# Tuning an antibody Fv against a DUF3303 protein

The target is a DUF3303 domain-containing protein from a Chloroflexia bacterium: MTSVHDQQTNPRMQAAVAEWQALILAHYPSTTFIVGGAEDPEGVYVQAVVDVDDPDEVAEVFIDRMIDLQVEDGLPIYVVPVRTPERRAALRQRQAAARTISV

The starting Fv, with heavy chain (HC) and light chain (LC) each numbered sequentially: VH: QVQLVQSGAEVKKPGASVKVSCKASGYTFTVNFMNWVRQATGQGLEWMGGMFDPVGIKGYAQKFQGRVTMTTNTAISTAYMELSSLRSEDTAVYYCVRLRIEKEDGKVVRSLDPWGQGTLVTVSS VL: QSVLTQPPSASGTPGQRVTISCSGSSSNIGSNGVSWYQQLPGTAPKLLIYSNNYRHSGVPDRFSGSKSGTSASLAIGGLQSEDEADYYCAAKDKSRPLLVVFGGGTRLTVL

Every structure and binding outcome here comes from a model, and none has been measured.

## 1. What happens with HC isoleucine 57 to histidine, HC valine 108 to tyrosine and LC proline 97 to tyrosine?

This mutant is predicted to weaken binding, so the starting design remains the template for further mutations. There, HC Ile57 rests against the target's Ala59 and Phe62, HC Val108 against its Asp68 and Glu72, and LC Pro97 against its Ala59 and Glu60. Three bulkier rings may crowd these helical patches, but the mutant has no reliable placement to inspect.

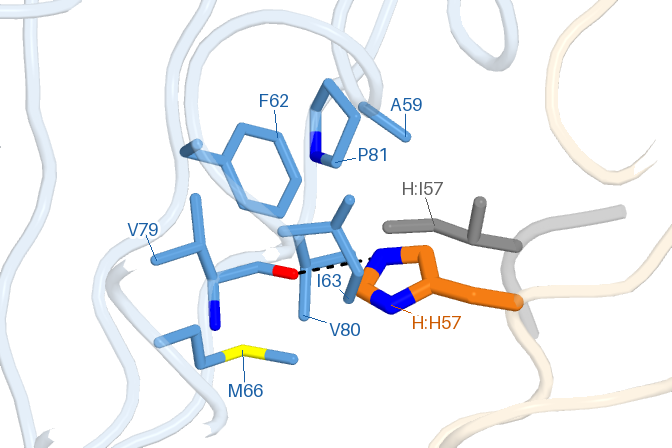
HC isoleucine 57 (gray) to histidine (orange), with target residues including Ala59, Phe62 and Ile63 in blue. Here and below, any dashes link polar atoms that lie close in one sampled model; some don't hold up in repeat predictions, and the text doesn't count them.

## 2. What does LC leucine 98 to isoleucine do?

The swap is predicted to be deleterious and is dropped. Leu98, in CDR-L3, touches the target's Ile63. Isoleucine is equally hydrophobic but branches nearer the backbone, which may fit poorly in this template; the modelled complex is too uncertain to say.

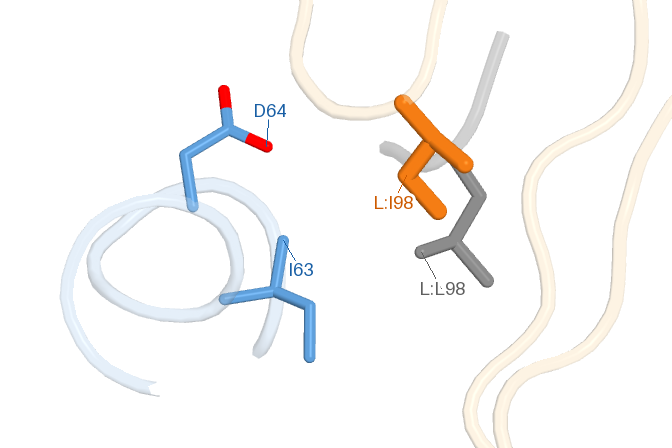
LC leucine 98 to isoleucine, with target Ile63 and Asp64.

## 3. How about HC isoleucine 57 to leucine, lysine 58 to asparagine and valine 108 to histidine?

Together they are predicted to weaken binding, leaving the template unchanged. Lys58 only grazes the target's Asp56, while Ile57 and Val108 provide real packing. Disturbing those two could be the cost, though no dependable pose emerges.

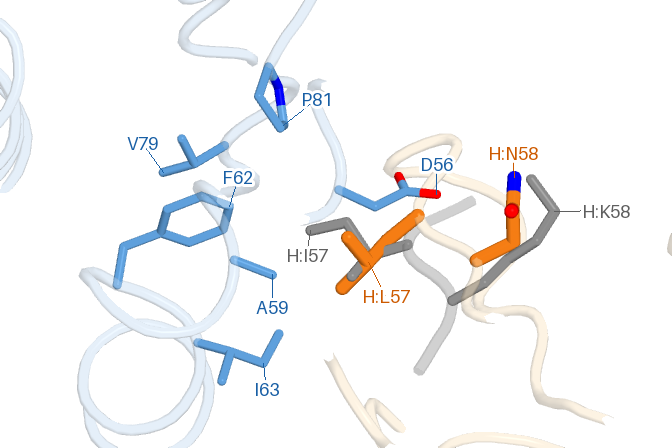
HC isoleucine 57 to leucine and lysine 58 to asparagine, with target Asp56, Ala59 and Phe62.

## 4. What comes of HC proline 54 to serine with LC histidine 56 to proline?

The pair is predicted to be deleterious and is set aside. HC Pro54 lies against the target's Pro41 and Tyr78, whereas LC His56 has no consistent contact. Small, polar serine probably suits those rings less well, but the mutant's placement is unresolved and either mutation could matter.

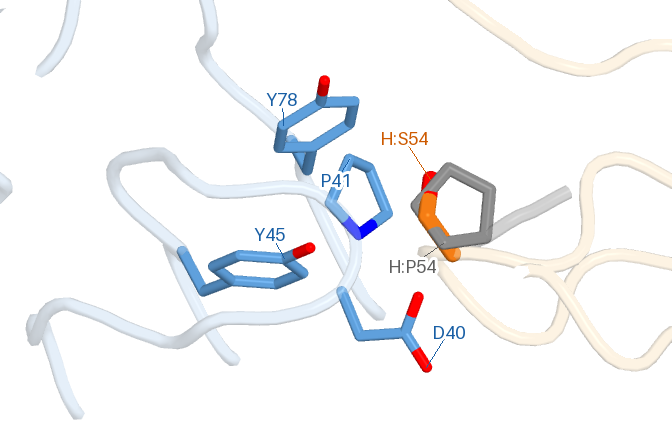
HC proline 54 to serine, with target Pro41 and Tyr78.

## 5. And HC lysine 58 to asparagine, HC lysine 103 to asparagine and LC proline 97 to tyrosine?

This combination is predicted to weaken binding, so the template stands. HC Lys103 leans on the target's Glu72 and hydrogen-bonds to its backbone, a reach asparagine may lack. Removing two positive charges could also hurt against this acidic surface, although the model cannot place the mutant with certainty.

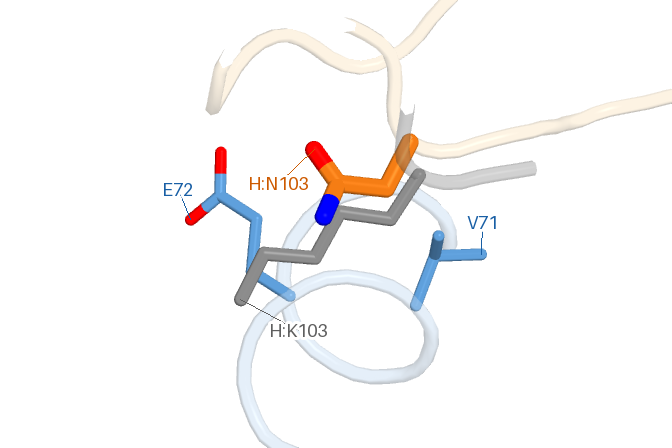
HC lysine 103 to asparagine, overlaid on the template's pose, with target Val71 and Glu72.

## 6. What follows from HC glycine 56 to arginine and isoleucine 57 to phenylalanine?

The mutant is predicted to strengthen binding and becomes the template. Phe57 keeps the contact with the target's Ala59 and trades Phe62 for Glu60 and Ile63, suggesting that a broad ring lies well along this helix. Nearby, HC Phe52 picks up the target's Tyr78, and HC Val55 its Met66. Arg56, like the glycine, only brushes the target's Asp56, though its charge may contribute.

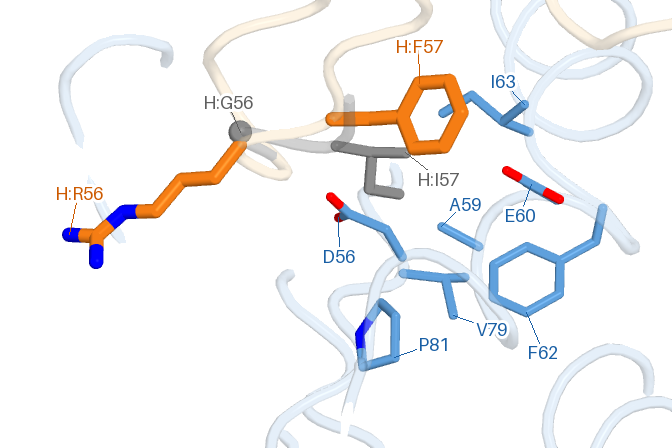
HC glycine 56 to arginine and isoleucine 57 to phenylalanine, with target Asp56, Ala59, Glu60 and Ile63.

## 7. What about HC phenylalanine 52 to glycine and phenylalanine 57 to isoleucine?

These are predicted to weaken binding sharply and are discarded. Phe52 covers the target's Ile63, Met66, Ile67 and Tyr78, a hydrophobic patch that glycine has no side chain to fill. The ring at 57 disappears too, and no convincing pose remains.

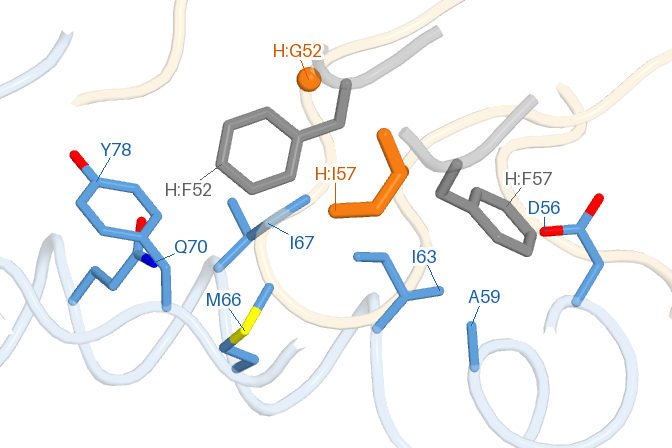
HC phenylalanine 52 to glycine and phenylalanine 57 to isoleucine, overlaid on the template's pose, with target Ala59, Ile63, Met66 and Ile67.

## 8. How do HC phenylalanine 52 to tyrosine and valine 55 to isoleucine fare?

They are predicted to be beneficial, and both enter the template. Tyr52 gives up the target's Tyr78 but retains its Ile63, Met66 and Ile67, and the new hydroxyl allows a hydrogen bond to its Gln70. Ile55, one carbon larger than valine, adds the target's Ile63 to Met66, Tyr78 and Val80. Each plausibly helps by extending an existing fit.

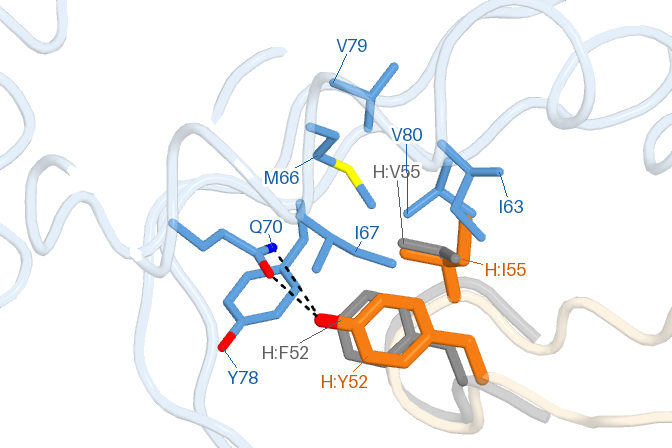
HC phenylalanine 52 to tyrosine and valine 55 to isoleucine, with target Ile63, Met66, Gln70 and Tyr78.

## 9. What do HC isoleucine 55 to glutamate and isoleucine 101 to asparagine bring?

The pair is predicted to be strongly deleterious and goes no further. Ile55 occupies a hydrophobic spot between a target helix and strand, and Ile101, in CDR-H3, meets the target's Ile67. Burying charged or polar groups there is probably costly, though there is no trustworthy pose to confirm it.

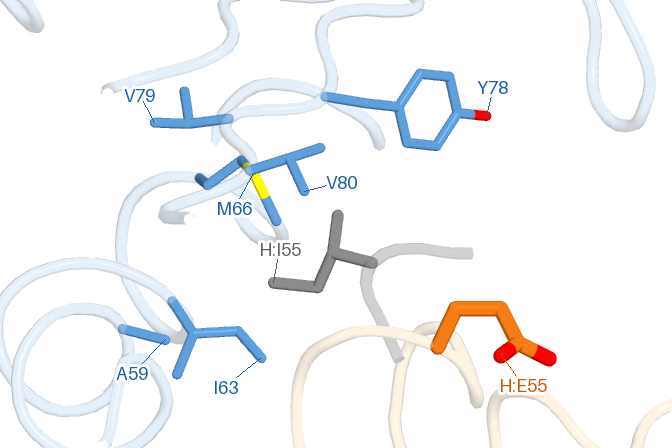
HC isoleucine 55 to glutamate, overlaid on the template's pose, with target Ile63, Met66, Tyr78 and Val80.

## 10. Where do HC phenylalanine 57 to leucine and isoleucine 101 to arginine lead?

They are predicted to weaken binding greatly, and the template is retained. Leu57 loses the target's Glu60, while Arg101 still meets its Ile67, an awkward partner for a charge. HC Ile55 slips from the target's Ile63 and Met66 toward Phe62, and HC Lys103 loses its hydrogen bond. These losses apparently outweigh a new salt bridge from HC Arg110 to the target's Asp64.

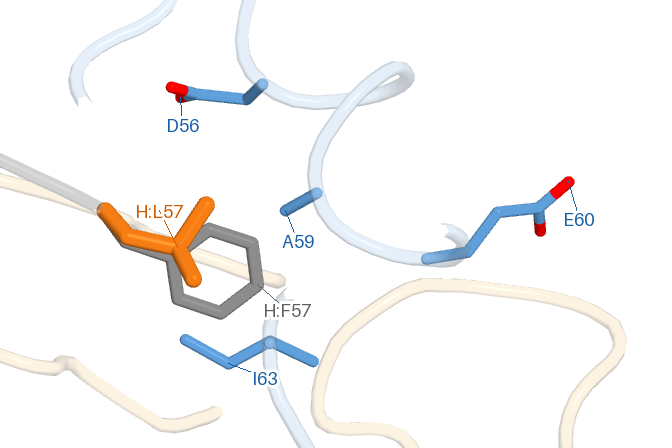
HC phenylalanine 57 to leucine, with target Asp56, Ala59, Glu60 and Ile63.

## 11. What if HC isoleucine 55 goes to leucine and valine 108 to asparagine?

This mutant is predicted to be highly deleterious and is not kept. Leucine preserves the hydrophobicity of Ile55 but changes its shape, and asparagine puts a polar group where Val108 now meets the target's Val71 and Glu72. With the binding geometry uncertain, either could be responsible.

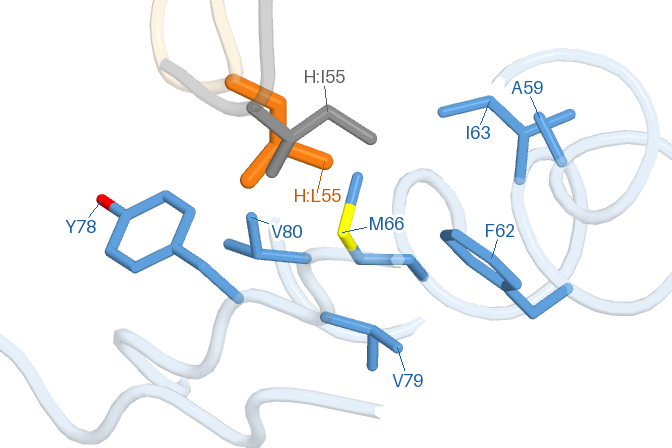
HC isoleucine 55 to leucine, with target Ile63, Met66, Tyr78 and Val80.

## 12. How about HC proline 54 to tyrosine, lysine 58 to phenylalanine and glutamate 102 to isoleucine?

The trio is predicted to weaken binding substantially, so the template holds. Tyrosine may be too large for Pro54's place against the target's Pro41 and Tyr78. Lys58 and Glu102 merely skim the target's Asp56 and Val71, respectively, so hydrophobic replacements may find little to bury. The mutant's position is too doubtful to check this.

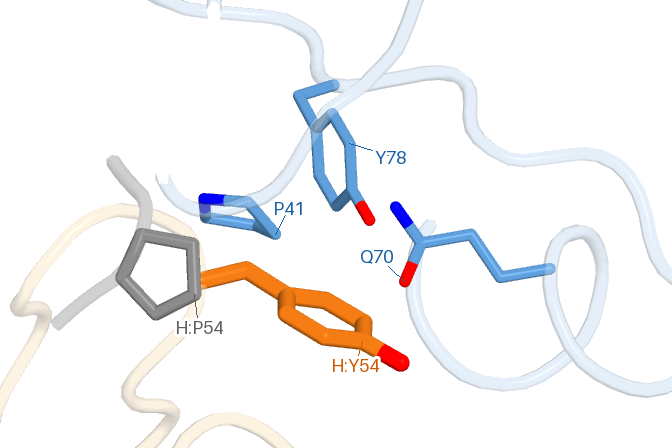
HC proline 54 to tyrosine, with target Pro41, Gln70 and Tyr78.

## 13. What does LC leucine 98 to isoleucine do in the current template?

Here it is predicted to strengthen binding and is adopted. Leu98 by now only grazes the target's Asp64 and Ile67, whereas Ile98 settles against its Glu60. LC Arg96 also packs against that glutamate, HC Arg110 forms a salt bridge with the target's Asp64, and HC Phe33 gains its Ile63 as LC Pro97 loses it. The contrast with mutant 2 suggests that the intervening CDR-H2 mutations change what fits here.

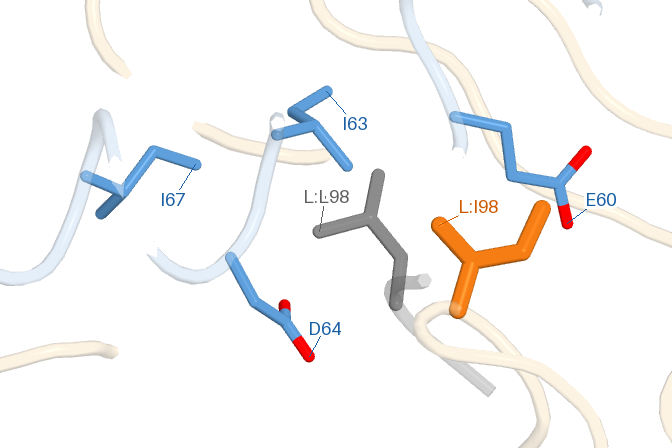
LC leucine 98 to isoleucine, with target Glu60, Ile63, Asp64 and Ile67.

## 14. What is the effect of HC tyrosine 52 to threonine?

Alone, it is predicted to be severely deleterious, and Tyr52 stays. Threonine maintains none of the contacts with the target's Ile63, Met66, Ile67 and Gln70, and HC Val31, Phe33 and Phe57 each lose a contact too. A hydroxyl seems insufficient without the ring's bulk and reach.

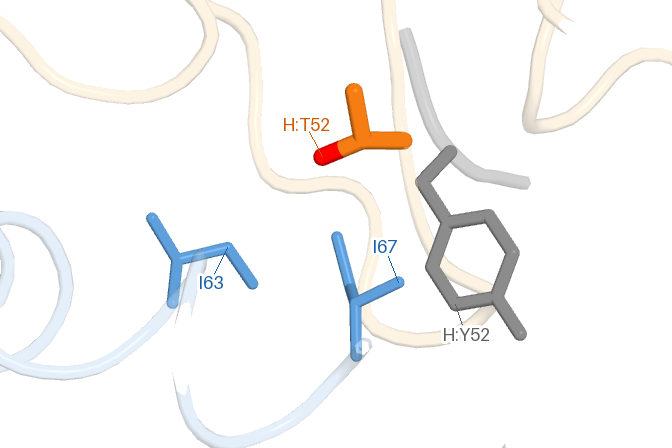
HC tyrosine 52 to threonine, with the old binder overlaid on the new pose, beside target Ile63 and Ile67.

## 15. And HC isoleucine 55 to histidine, HC isoleucine 101 to valine and LC arginine 96 to tyrosine?

This set is predicted to weaken binding markedly and is left behind. Histidine brings a polar ring to the target's Met66, Tyr78 and Val80, tyrosine cannot replace Arg96's salt bridge with its Glu60, and valine trims the side chain facing its Ile67 and Val71. The first two look likelier causes, but no credible pose supports a verdict.

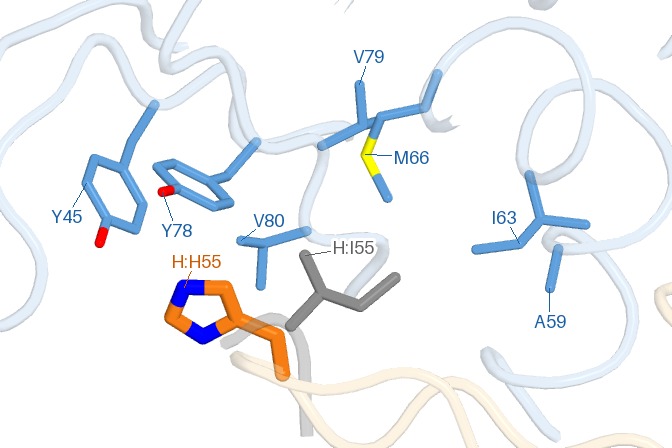
HC isoleucine 55 to histidine, with target Met66, Tyr78 and Val80.

## 16. What results from HC threonine 30 to arginine and proline 54 to valine?

The pair is predicted to be neutral, so the template does not change. Arg30 turns a glancing contact into packing against the target's Pro41 and a hydrogen bond to its Asp40 backbone. Val54 keeps the target's Pro41 and Tyr78 and adds Tyr45, while HC Val31 gains that same Tyr78. The contacts do not explain why no benefit follows.

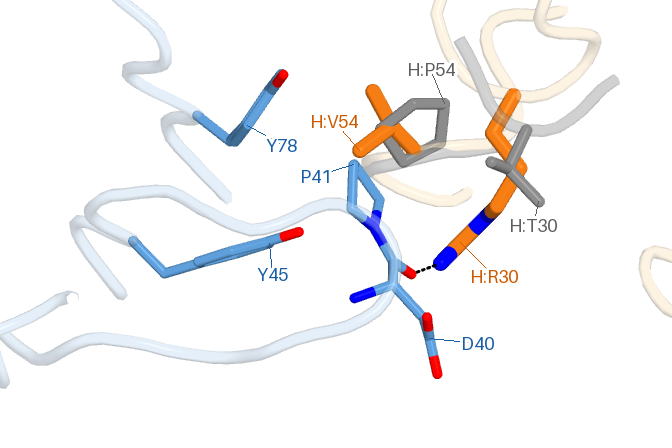
HC threonine 30 to arginine and proline 54 to valine, with target Asp40, Pro41, Tyr45 and Tyr78.

## 17. What happens with HC proline 54 to valine, isoleucine 55 to valine and arginine 56 to glycine?

The mutant is predicted to be deleterious and is passed over. Val54 again adds the target's Tyr45, and positions 55 and 56 keep their partners. However, HC Tyr52 loses the target's Met66, and HC Phe33 its Ile63. Returning to smaller side chains at 55 and 56 may loosen the surrounding fit.

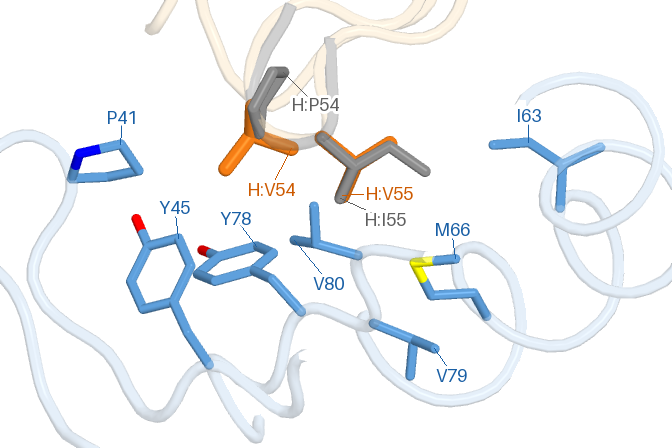
HC proline 54 to valine and isoleucine 55 to valine, with target Pro41, Tyr45, Met66 and Tyr78.

## 18. How do HC valine 31 to glycine, phenylalanine 57 to tyrosine and isoleucine 101 to valine fare?

Together they are predicted to strengthen binding, and all enter the template. Tyr57 keeps the ring's contacts and adds a hydrogen bond to the target's Glu60. Val101 still reaches the target's Ile67 and Val71, while Gly31 largely lets go of its Pro41. HC Lys58 gains a backbone hydrogen bond to the target's Asp56, and HC Ile55 reaches its Val79, although some CDR-H3 and CDR-L3 packing is lost. The added hydrogen bonds may explain the gain, but no mutation is tested alone.

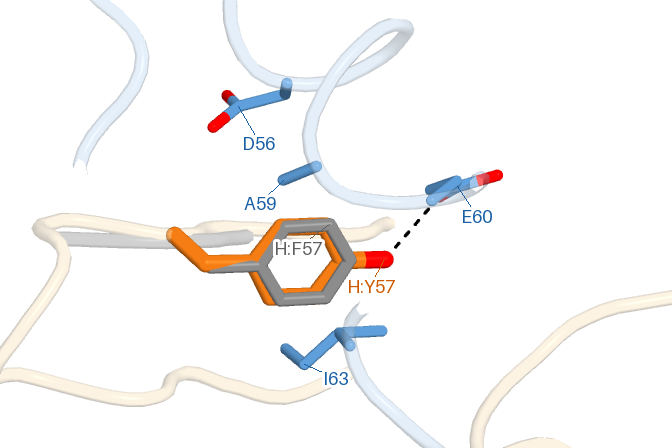
HC phenylalanine 57 to tyrosine, with target Asp56, Ala59, Glu60 and Ile63.

## What this target wants from a binder

Mutant 18 is the best design overall, with a confidently modelled interface and much stronger predicted binding than the start. Its mutations give HC Gly31, Tyr52, Ile55, Arg56, Tyr57 and Val101, plus LC Ile98.

Its sequence: VH: QVQLVQSGAEVKKPGASVKVSCKASGYTFTGNFMNWVRQATGQGLEWMGGMYDPIRYKGYAQKFQGRVTMTTNTAISTAYMELSSLRSEDTAVYYCVRLRVEKEDGKVVRSLDPWGQGTLVTVSS VL: QSVLTQPPSASGTPGQRVTISCSGSSSNIGSNGVSWYQQLPGTAPKLLIYSNNYRHSGVPDRFSGSKSGTSASLAIGGLQSEDEADYYCAAKDKSRPILVVFGGGTRLTVL

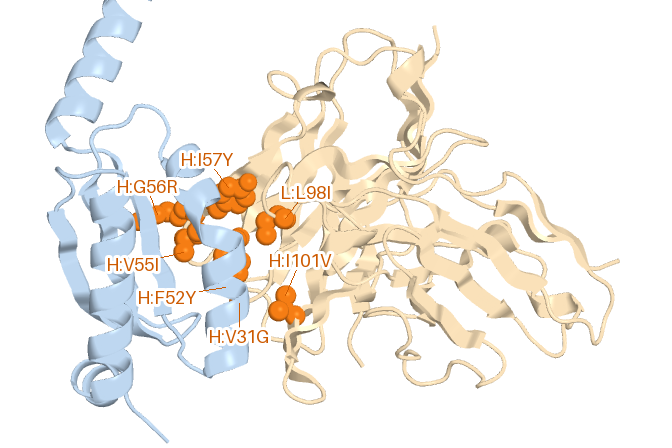
The final complex, with the target pale blue, the binder pale orange and side chains that differ from the start as orange spheres.

The predictions favor a hydrophobic center built around CDR-H2. Tyrosines at HC 52 and 57 cover the target's helical surface around Ile63 while hydrogen-bonding to its Gln70 and Glu60. Isoleucine at HC 55 spans the target's Met66, Tyr78 and Val80. Compact nonpolar residues suit HC 54, 101 and 108, and isoleucine suits LC 98 in the remodelled interface.

Around that center, the favored designs keep positive side chains facing acidic target residues: HC Arg110 with Asp64 and Asp68, LC Lys92 with Asp64, LC Arg96 with Glu60, and HC Lys103 with the Glu72 backbone.

Above all, the predictions argue against losing the ring at HC 52. They also disfavor, on evidence from combined mutations, polar or charged residues at HC 55, 101 and 108, nonaromatic residues at HC 57, and tyrosine at HC 54 or LC 97.